The target was the Obg domain of the GTPase Obg from Protochlamydia amoebophila.

Target sequence: MFVDRVIIELIAGKGGNGVVAWRREKYIPKGGPAGGNGGRGGSVILEADTQISSLDWFRHRRILKAQSGGDGGGNCRQGKNGTDLILKVPCGTLLKDAKSGKVIHDFVEDKERFVLCKGGRGGRGNDSFKTPTHQAPNICTEGTLGEIHHIELELKLI

Starting binder sequence: MTEKERLQAERTEMIARLERLARQTTDKEIRNEILHLIFDLAEEYNIDGGLLLKAIQRVLAEQ

Predicted starting complex, target first:
């Protein structure tokens, strides 16, 4: 089936949260900080591909989401970065904002990439806040949200 | 005041202004974005880690 126009919502992954964690040591009720940072959320990337002839892959897909980053862990473990979602489109595809109809990008060359939705940033764990004069911080930050875009893909027919 | 000292003073004041904005906003997601911006700029500008920690604690404590 030949599909030349599709409207879809694309969602980048959220960054993982940092955590508050403490080292467990003998004879010390509360050890030093050991909370790791969260990982980066995955981005949504569109890539032009000469081997793709229509938008039929998107036909039954209304929402696609890249993987979120993992939260940090104890023992200073950084969370895993989320995997980028790479979506292939035919050369000659116009990327438009679905609400305004404005053209965001025109895919002309094979293997051309466009980062549409940037993944969120990982949060910081309490270990990352430690300084020589503040040895036991009890705070962490959350990961940021990934970008969200509601877009139209339109294959230009000559 | 040297050019280097003037620049570092400007950078420190920029961080302080971002802290005030983060404390003023009621939107959790905007606050979190500002906190991440503060981290990026503080690292780039080599801002004292103790000052950074206290700024972050003040923002989080008002929540």
């Amino acid at each position: 089936m030949f599909v030349d126009r599709v409207i879809i919502e694309l969602i980048a992954g959220k960054g993982g949260n940092g955590v508050v964690a403490w080292r467990r040591e003998k004879y010390i009720p509360k050890g030093g900080p050991a909370g790791g940072n969260g990982g980066r959320g995955g981005s949504v990337i569109l890539e032009a591909d000469t081997q793709i002839s229509s938008l039929d892959w998107f036909r039954h897909r209304r929402i696609l989401k890249a993987q979120s980053g993992g939260d940090g862990g104890g023992n200073c473990r950084q969370g895993k970065n989320g995997t980028d979602l790479i979506l292939k489109v035919p050369c000659g595809t116009l990327l438009k904002d679905a609400k305004s109809g404005k053209v965001i990008h025109d895919f002309v060359e094979d293997k051309e990439r466009f980062v549409l939705c940037k993944g969120g940033r990982g949060g910081r764990g309490n270990d990352s806040f430690k300084t020589p004069t503040h040895q036991a911080p009890n705070i962490c930050t959350e990961g940021t949200l990934g970008e969200i875009h509601h877009i139209e893909l339109e294959l230009k027919l000559i | 005041m040297t050019e280097k000292e003037r620049l570092q003073a400007e950078r420190t004041e920029m961080i302080a202004r971002l802290e005030r904005l983060a404390r003023q906003t009621t939107d959790k997601e905007i606050r979190n974005e500002i906190l991440h911006l503060i981290f990026d700029l503080a690292e780039e500008y080599n801002i004292d880690g103790g000052l950074l920690l206290k700024a972050i604690q003040r923002v989080l404590a008002e929540q």

All structures and binding effects described here were computed, not measured.

## Variant 1

With His36Gln/Glu43Asp/Gly50Tyr, predicted affinity fell below that of the starting design, the initial template. On binder helix 2, His36 had rested against target Arg121 and Thr144 and hydrogen-bonded to the target's Glu142 backbone, while Glu43 formed a salt bridge with target Arg124. Gly50, on helix 3, had only grazed target Thr131 and His134. The variant could not be placed reliably, leaving the responsible mutation unclear.

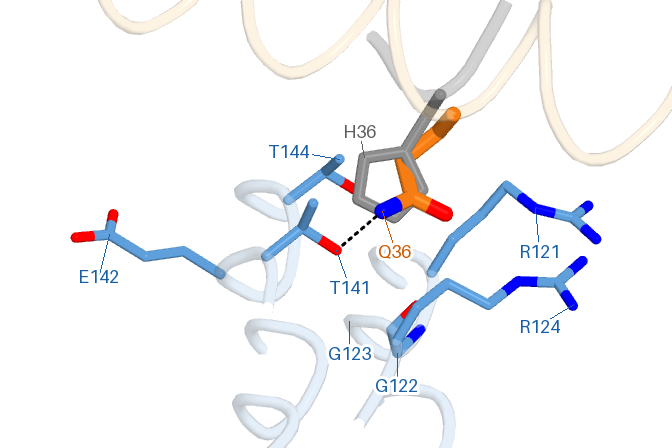
His36Gln is shown with the old side chain gray, the new one orange, and target residues, including Arg121, Glu142 and Thr144, blue. Dashes in these pictures mark polar contacts in a single prediction; the text counts only contacts that most of the models share.

## Variant 2

Leu35Tyr/Asp40Tyr was predicted to bind more loosely than the template. On helix 2, binder Leu35 had scarcely reached target Thr141, whereas binder Asp40 had paired with target Arg121. No dependable pose emerged; either the lost negative charge or the added bulk could have been responsible.

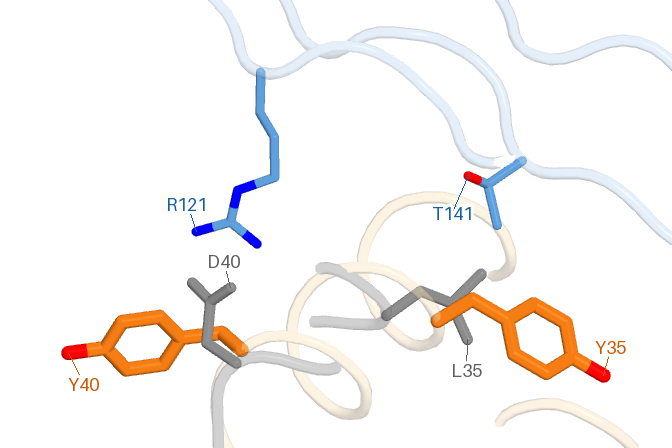
Leu35Tyr/Asp40Tyr is shown with target Arg121 and Thr141.

## Variant 3

Following Glu33Phe/Asp40Pro/Gly49Glu, modelled binding was weaker. Binder Glu33 had leaned on target Thr144, and binder Gly49 had brushed target Thr131. Proline lacks a backbone amide hydrogen, so it may have distorted helix 2 besides removing the salt bridge to target Arg121. With an uncertain pose and simultaneous mutations, that remained an inference.

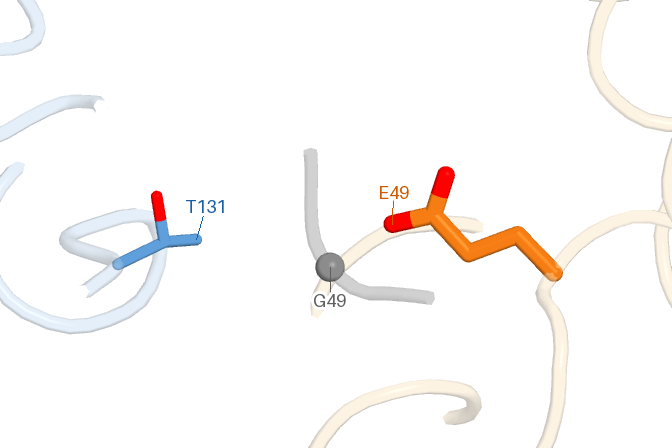
Gly49Glu is shown near target Thr131, with the variant overlaid on the earlier pose.

## Variant 4

Computed affinity went down with His36Gln/Gly50Ser. As in variant 1, no reliable pose was found, although binder position 50 now held a much smaller residue. Suspicion therefore fell on the shared His36Gln, which removed a ring lying against target Arg121 and Thr144, though the loss of glycine could also have mattered.

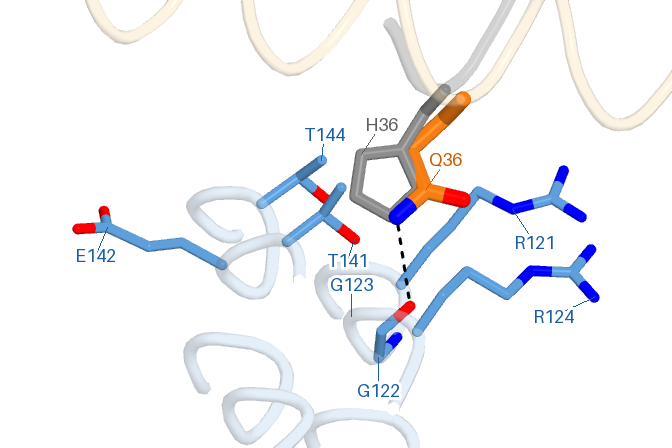
His36Gln is shown among target residues including Arg121, Glu142 and Thr144.

## Variant 5

Lys28Asn was predicted to be about on par with the template, which was kept. Binder Lys28, on helix 2, had formed a salt bridge with target Glu142, while asparagine made no lasting contact. The bridge apparently contributed little, as is common when water competes for charged groups.

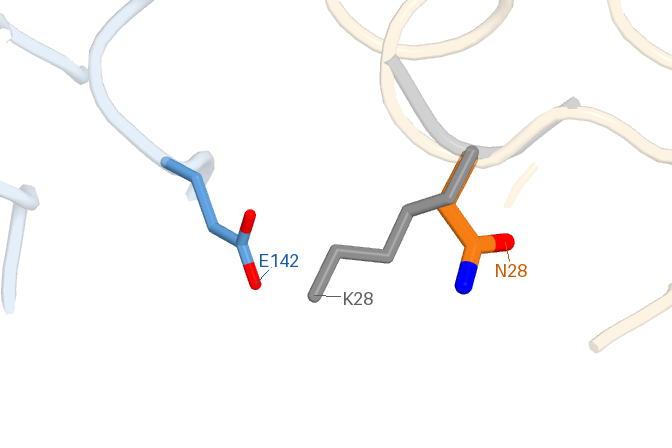
Lys28Asn is shown with target Glu142.

## Variant 6

After His36Phe, the binder was predicted to bind far more strongly, and it became the template. Phenylalanine kept the packing against target Arg121 and Thr144, added target Gly122, and gave up the hydrogen bond to the target's Glu142 backbone. A nonpolar ring probably suited this patch because glycine leaves its backbone accessible and arginine offers a hydrocarbon stalk.

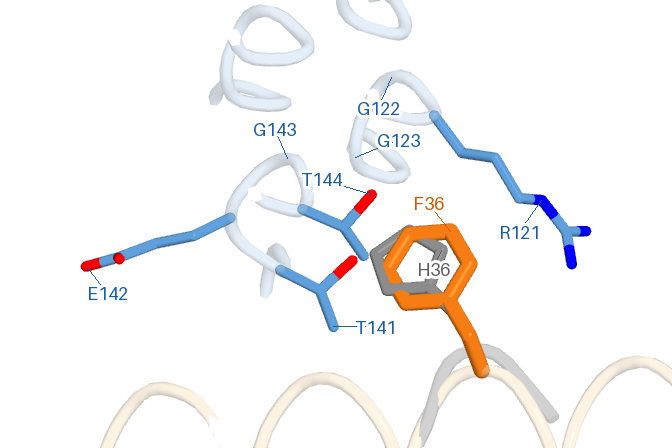
His36Phe is shown among target residues including Arg121, Gly122 and Thr144.

## Variant 7

With Arg20Lys/Leu53Asp, predicted affinity dropped sharply. Binder Arg20, on helix 1, had made no persistent contact, but Leu53, on helix 3, had nestled against target Phe129, His134, Pro137 and Ile139. The variant had no convincing pose. In this template, trading that largely hydrophobic packing for a charge probably went uncompensated.

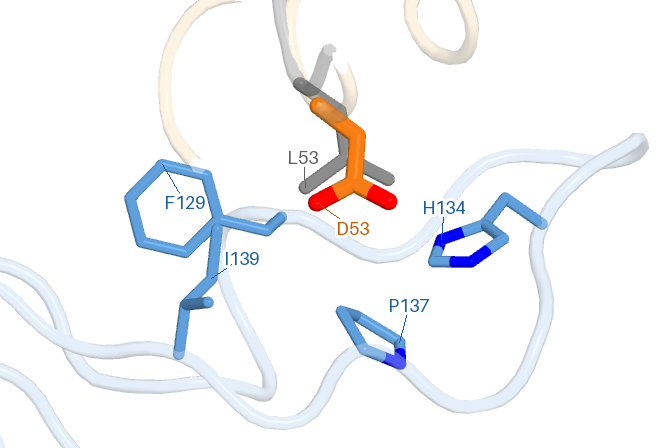
Leu53Asp is shown with target Phe129, His134, Pro137 and Ile139.

## Variant 8

Asn32His/Phe36Pro/Phe39Glu was modelled as far looser than the template. Binder Asn32 had hydrogen-bonded to the backbone of target Glu142 and Gly143, and binder Phe39 had lain against target Arg124, Phe129 and Thr141. The mutations removed both phenylalanines and put proline within helix 2. Any of them could have caused the loss of a well-defined pose.

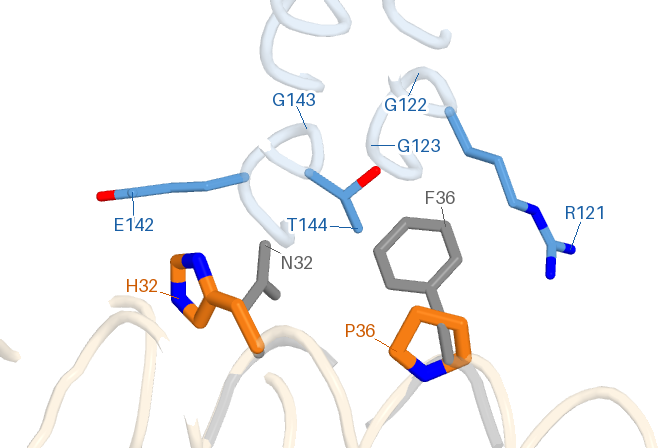
Asn32His/Phe36Pro is overlaid on the earlier pose, near target residues including Arg121, Glu142 and Gly143.

## Variant 9

Following Asn46Asp/Leu53Asp, predicted binding was much weaker. Asn46, in a binder loop, had held no stable contact with the target, and the variant's placement was uncertain. As in variant 7, the likelier cause was losing binder Leu53's packing around target Phe129 and Ile139 with nothing to replace it.

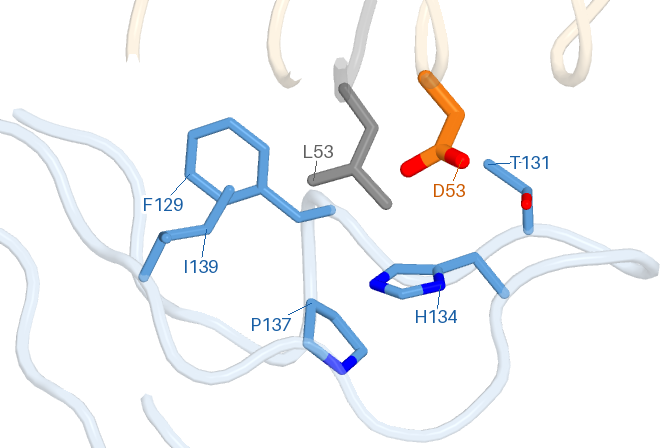
Leu53Asp is shown among target residues including Phe129, Pro137 and Ile139.

## Variant 10

Predicted affinity rose with Lys28Arg/Glu29Val, and both mutations entered the template. Binder Arg28 preserved the salt bridge with target Glu142. Binder Val29 still touched target Leu145, but no longer placed a negative charge beside target Glu142. Relief of that repulsion was a plausible explanation, although neither mutation was tried alone.

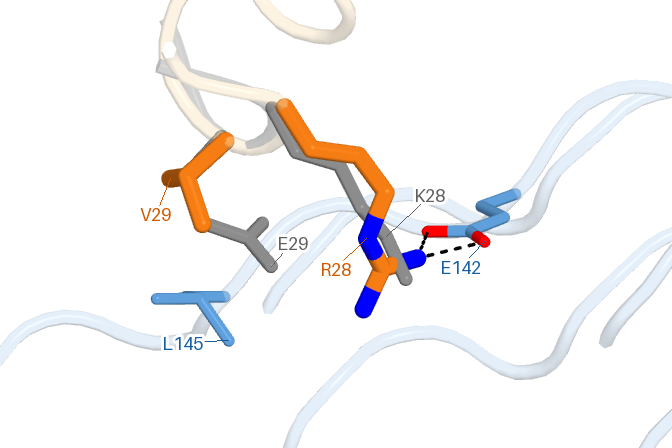
Lys28Arg/Glu29Val is shown with target Glu142 and Leu145.

## Variant 11

Ile56Ala/Gln57Asp was expected to bind much more loosely than the template. Both original residues, on binder helix 3, had contacted target Ile139, and Ile56 also reached target Phe129. No trustworthy pose remained. Shortening one side chain and charging the other probably left this hydrophobic surface poorly covered.

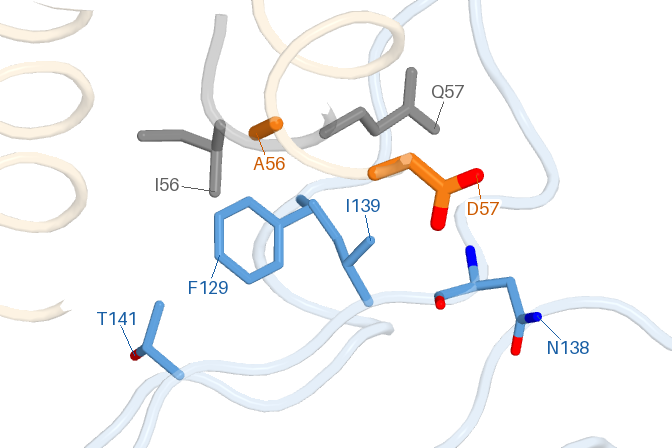
Ile56Ala/Gln57Asp is shown with target Phe129, Asn138, Ile139 and Thr141.

## Variant 12

After Arg28Lys/Asn32His, computed binding was far weaker. The pose was unresolved, but binder position 28 had already accommodated lysine and asparagine, making Asn32His the stronger suspect. The bulkier histidine may have been unable to reproduce asparagine's hydrogen bonds to the target backbone around Glu142.

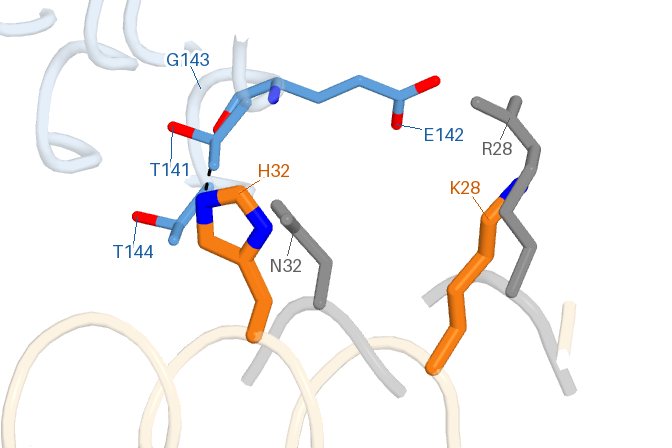
Arg28Lys/Asn32His is shown with target Thr141, Glu142, Gly143 and Thr144.

## Variant 13

With Glu19Tyr/Leu51Asp/Leu53Asp, predicted affinity went up, and the variant became the template. The pose shifted. Binder Tyr19, on helix 1, reached target Ile139, whereas glutamate had made no lasting contact. Binder Asp53 sat against target Ala136 and Pro137, leaving leucine's other partners, and position 51 still had no steady partner.

Elsewhere, binder Phe36 gained target Gly123, Arg124 and Thr141. Binder Val29 and Glu33 lost their packing on target Leu145 and Thr144, respectively, and binder Asn32 lost its bond to target Gly143. Leu53Asp had featured in two large predicted losses, so context evidently mattered. Perhaps tyrosine took over covering target Ile139, but no variant isolated its effect.

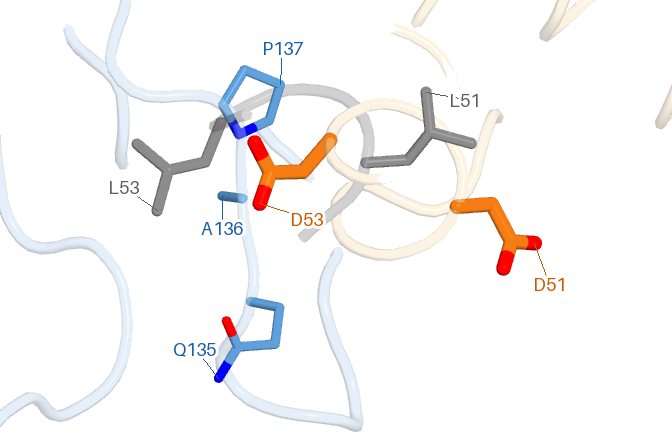
Leu51Asp/Leu53Asp is shown with target Gln135, Ala136 and Pro137, the old binder overlaid on the new pose.

## Variant 14

Asn32Asp/Ala42Leu/Glu43Phe was predicted to be far looser than the template. On binder helix 2, Asn32 had engaged target Glu142, Ala42 had touched target Phe129, and Glu43 had paired with target Arg124. Without a credible pose, repulsion between the new aspartate and target Glu142, or crowding by the larger side chains, remained only possibilities.

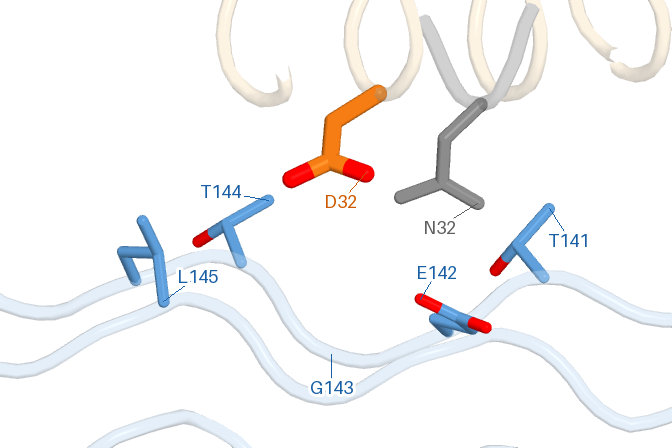
Asn32Asp is shown with target residues Thr141 through Leu145.

## Variant 15

Following Glu43Arg, the binder was predicted to bind about as strongly as before, and the template stayed. The salt bridge with target Arg124 gave way to neighbouring positive charges, and binder Phe36 lost touch with target Gly122. These contacts did not explain the unchanged outcome, which suggested that the bridge was dispensable.

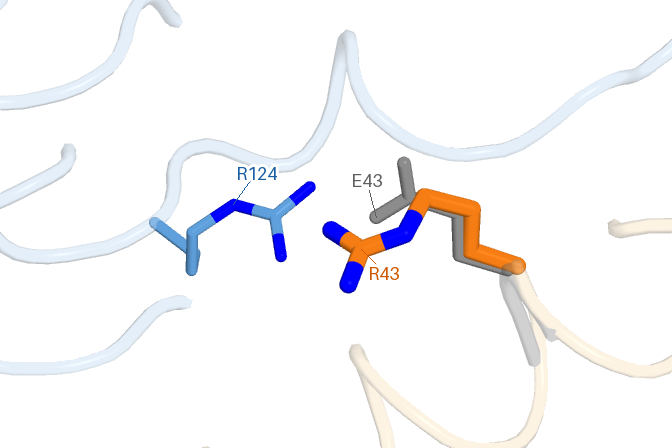
Glu43Arg is shown with target Arg124.

## Variant 16

Modelled affinity declined with Phe36Leu/Gly50Glu/Leu52Tyr. Binder Leu36 retained only target Thr141 from phenylalanine's broad footprint, while binder Tyr52 met target Phe129 and Pro137 as leucine had. Binder Glu50 kept a backbone hydrogen bond with target Gln135, adding packing there and a hydrogen bond to target Thr133. Binder Asp53 and Lys54 also gained target Gln135, but binder Asn46 lost a hydrogen bond to target Lys130. Losing the ring plausibly outweighed the new contacts.

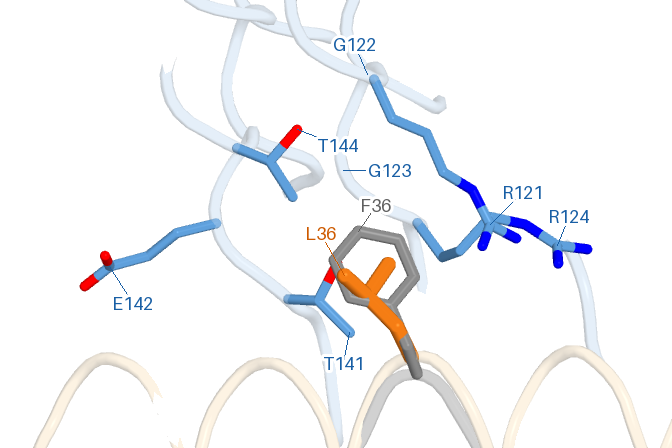
Phe36Leu is shown among target residues including Arg121, Arg124 and Thr141.

## Variant 17

Asp48Tyr was predicted to roughly match the template and was not carried forward. In the binder loop, Asp48 had only skimmed target Lys130, Thr131 and Pro132. Tyrosine settled against target Lys130 and Pro132, but the extra packing apparently brought no net benefit.

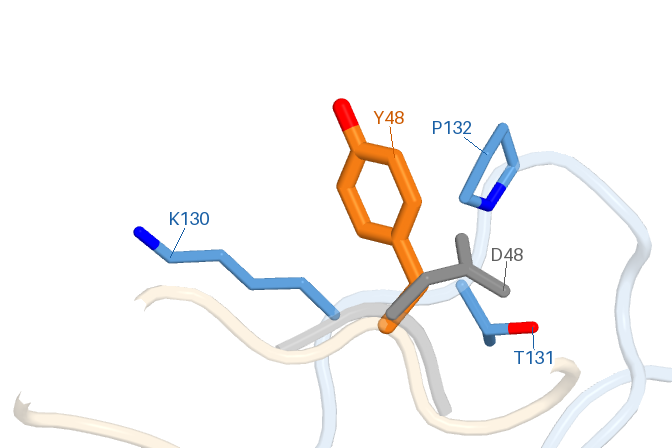
Asp48Tyr is shown with target Lys130, Thr131 and Pro132.

## The resulting design

The best design was variant 13, predicted to bind far better than the start. It carried Glu19Tyr/Lys28Arg/Glu29Val/His36Phe/Leu51Asp/Leu53Asp, and its interface was modelled with confidence.

Final binder sequence: MTEKERLQAERTEMIARLYRLARQTTDRVIRNEILFLIFDLAEEYNIDGGDLDKAIQRVLAEQ

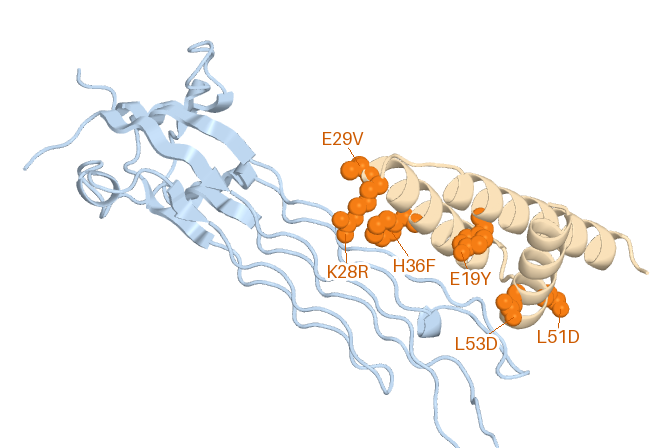
The final complex is shown with the target pale blue, the binder pale orange, and side chains differing from the start as orange spheres.

The predictions favored aromatic packing against the target's loops. The clearest evidence was for phenylalanine at binder position 36, spread across target Arg121 through Arg124, Thr141 and Thr144. Binder Phe39, Ala42, Leu52, Ile56 and Tyr19 together covered target Phe129, Pro137 and Ile139, suggesting a need for aromatic or nonpolar side chains, though none was tested alone.

Among polar contacts, the predictions favored keeping binder Asn32 against the target's Glu142 backbone and, less certainly, Asp40 beside target Arg121 and Arg124. Binder Gly49 and Gly50 supplied backbone hydrogen bonds to target Lys130 and Gln135, whereas the salt bridges from positions 28 and 43 appeared optional.

The results argued against proline in helix 2, losing the ring at position 36, and acidic side chains near target Glu142. Aspartate at binder position 53 was favored only alongside Tyr19 and Asp51, in a shifted pose that kept the target's hydrophobic patch covered.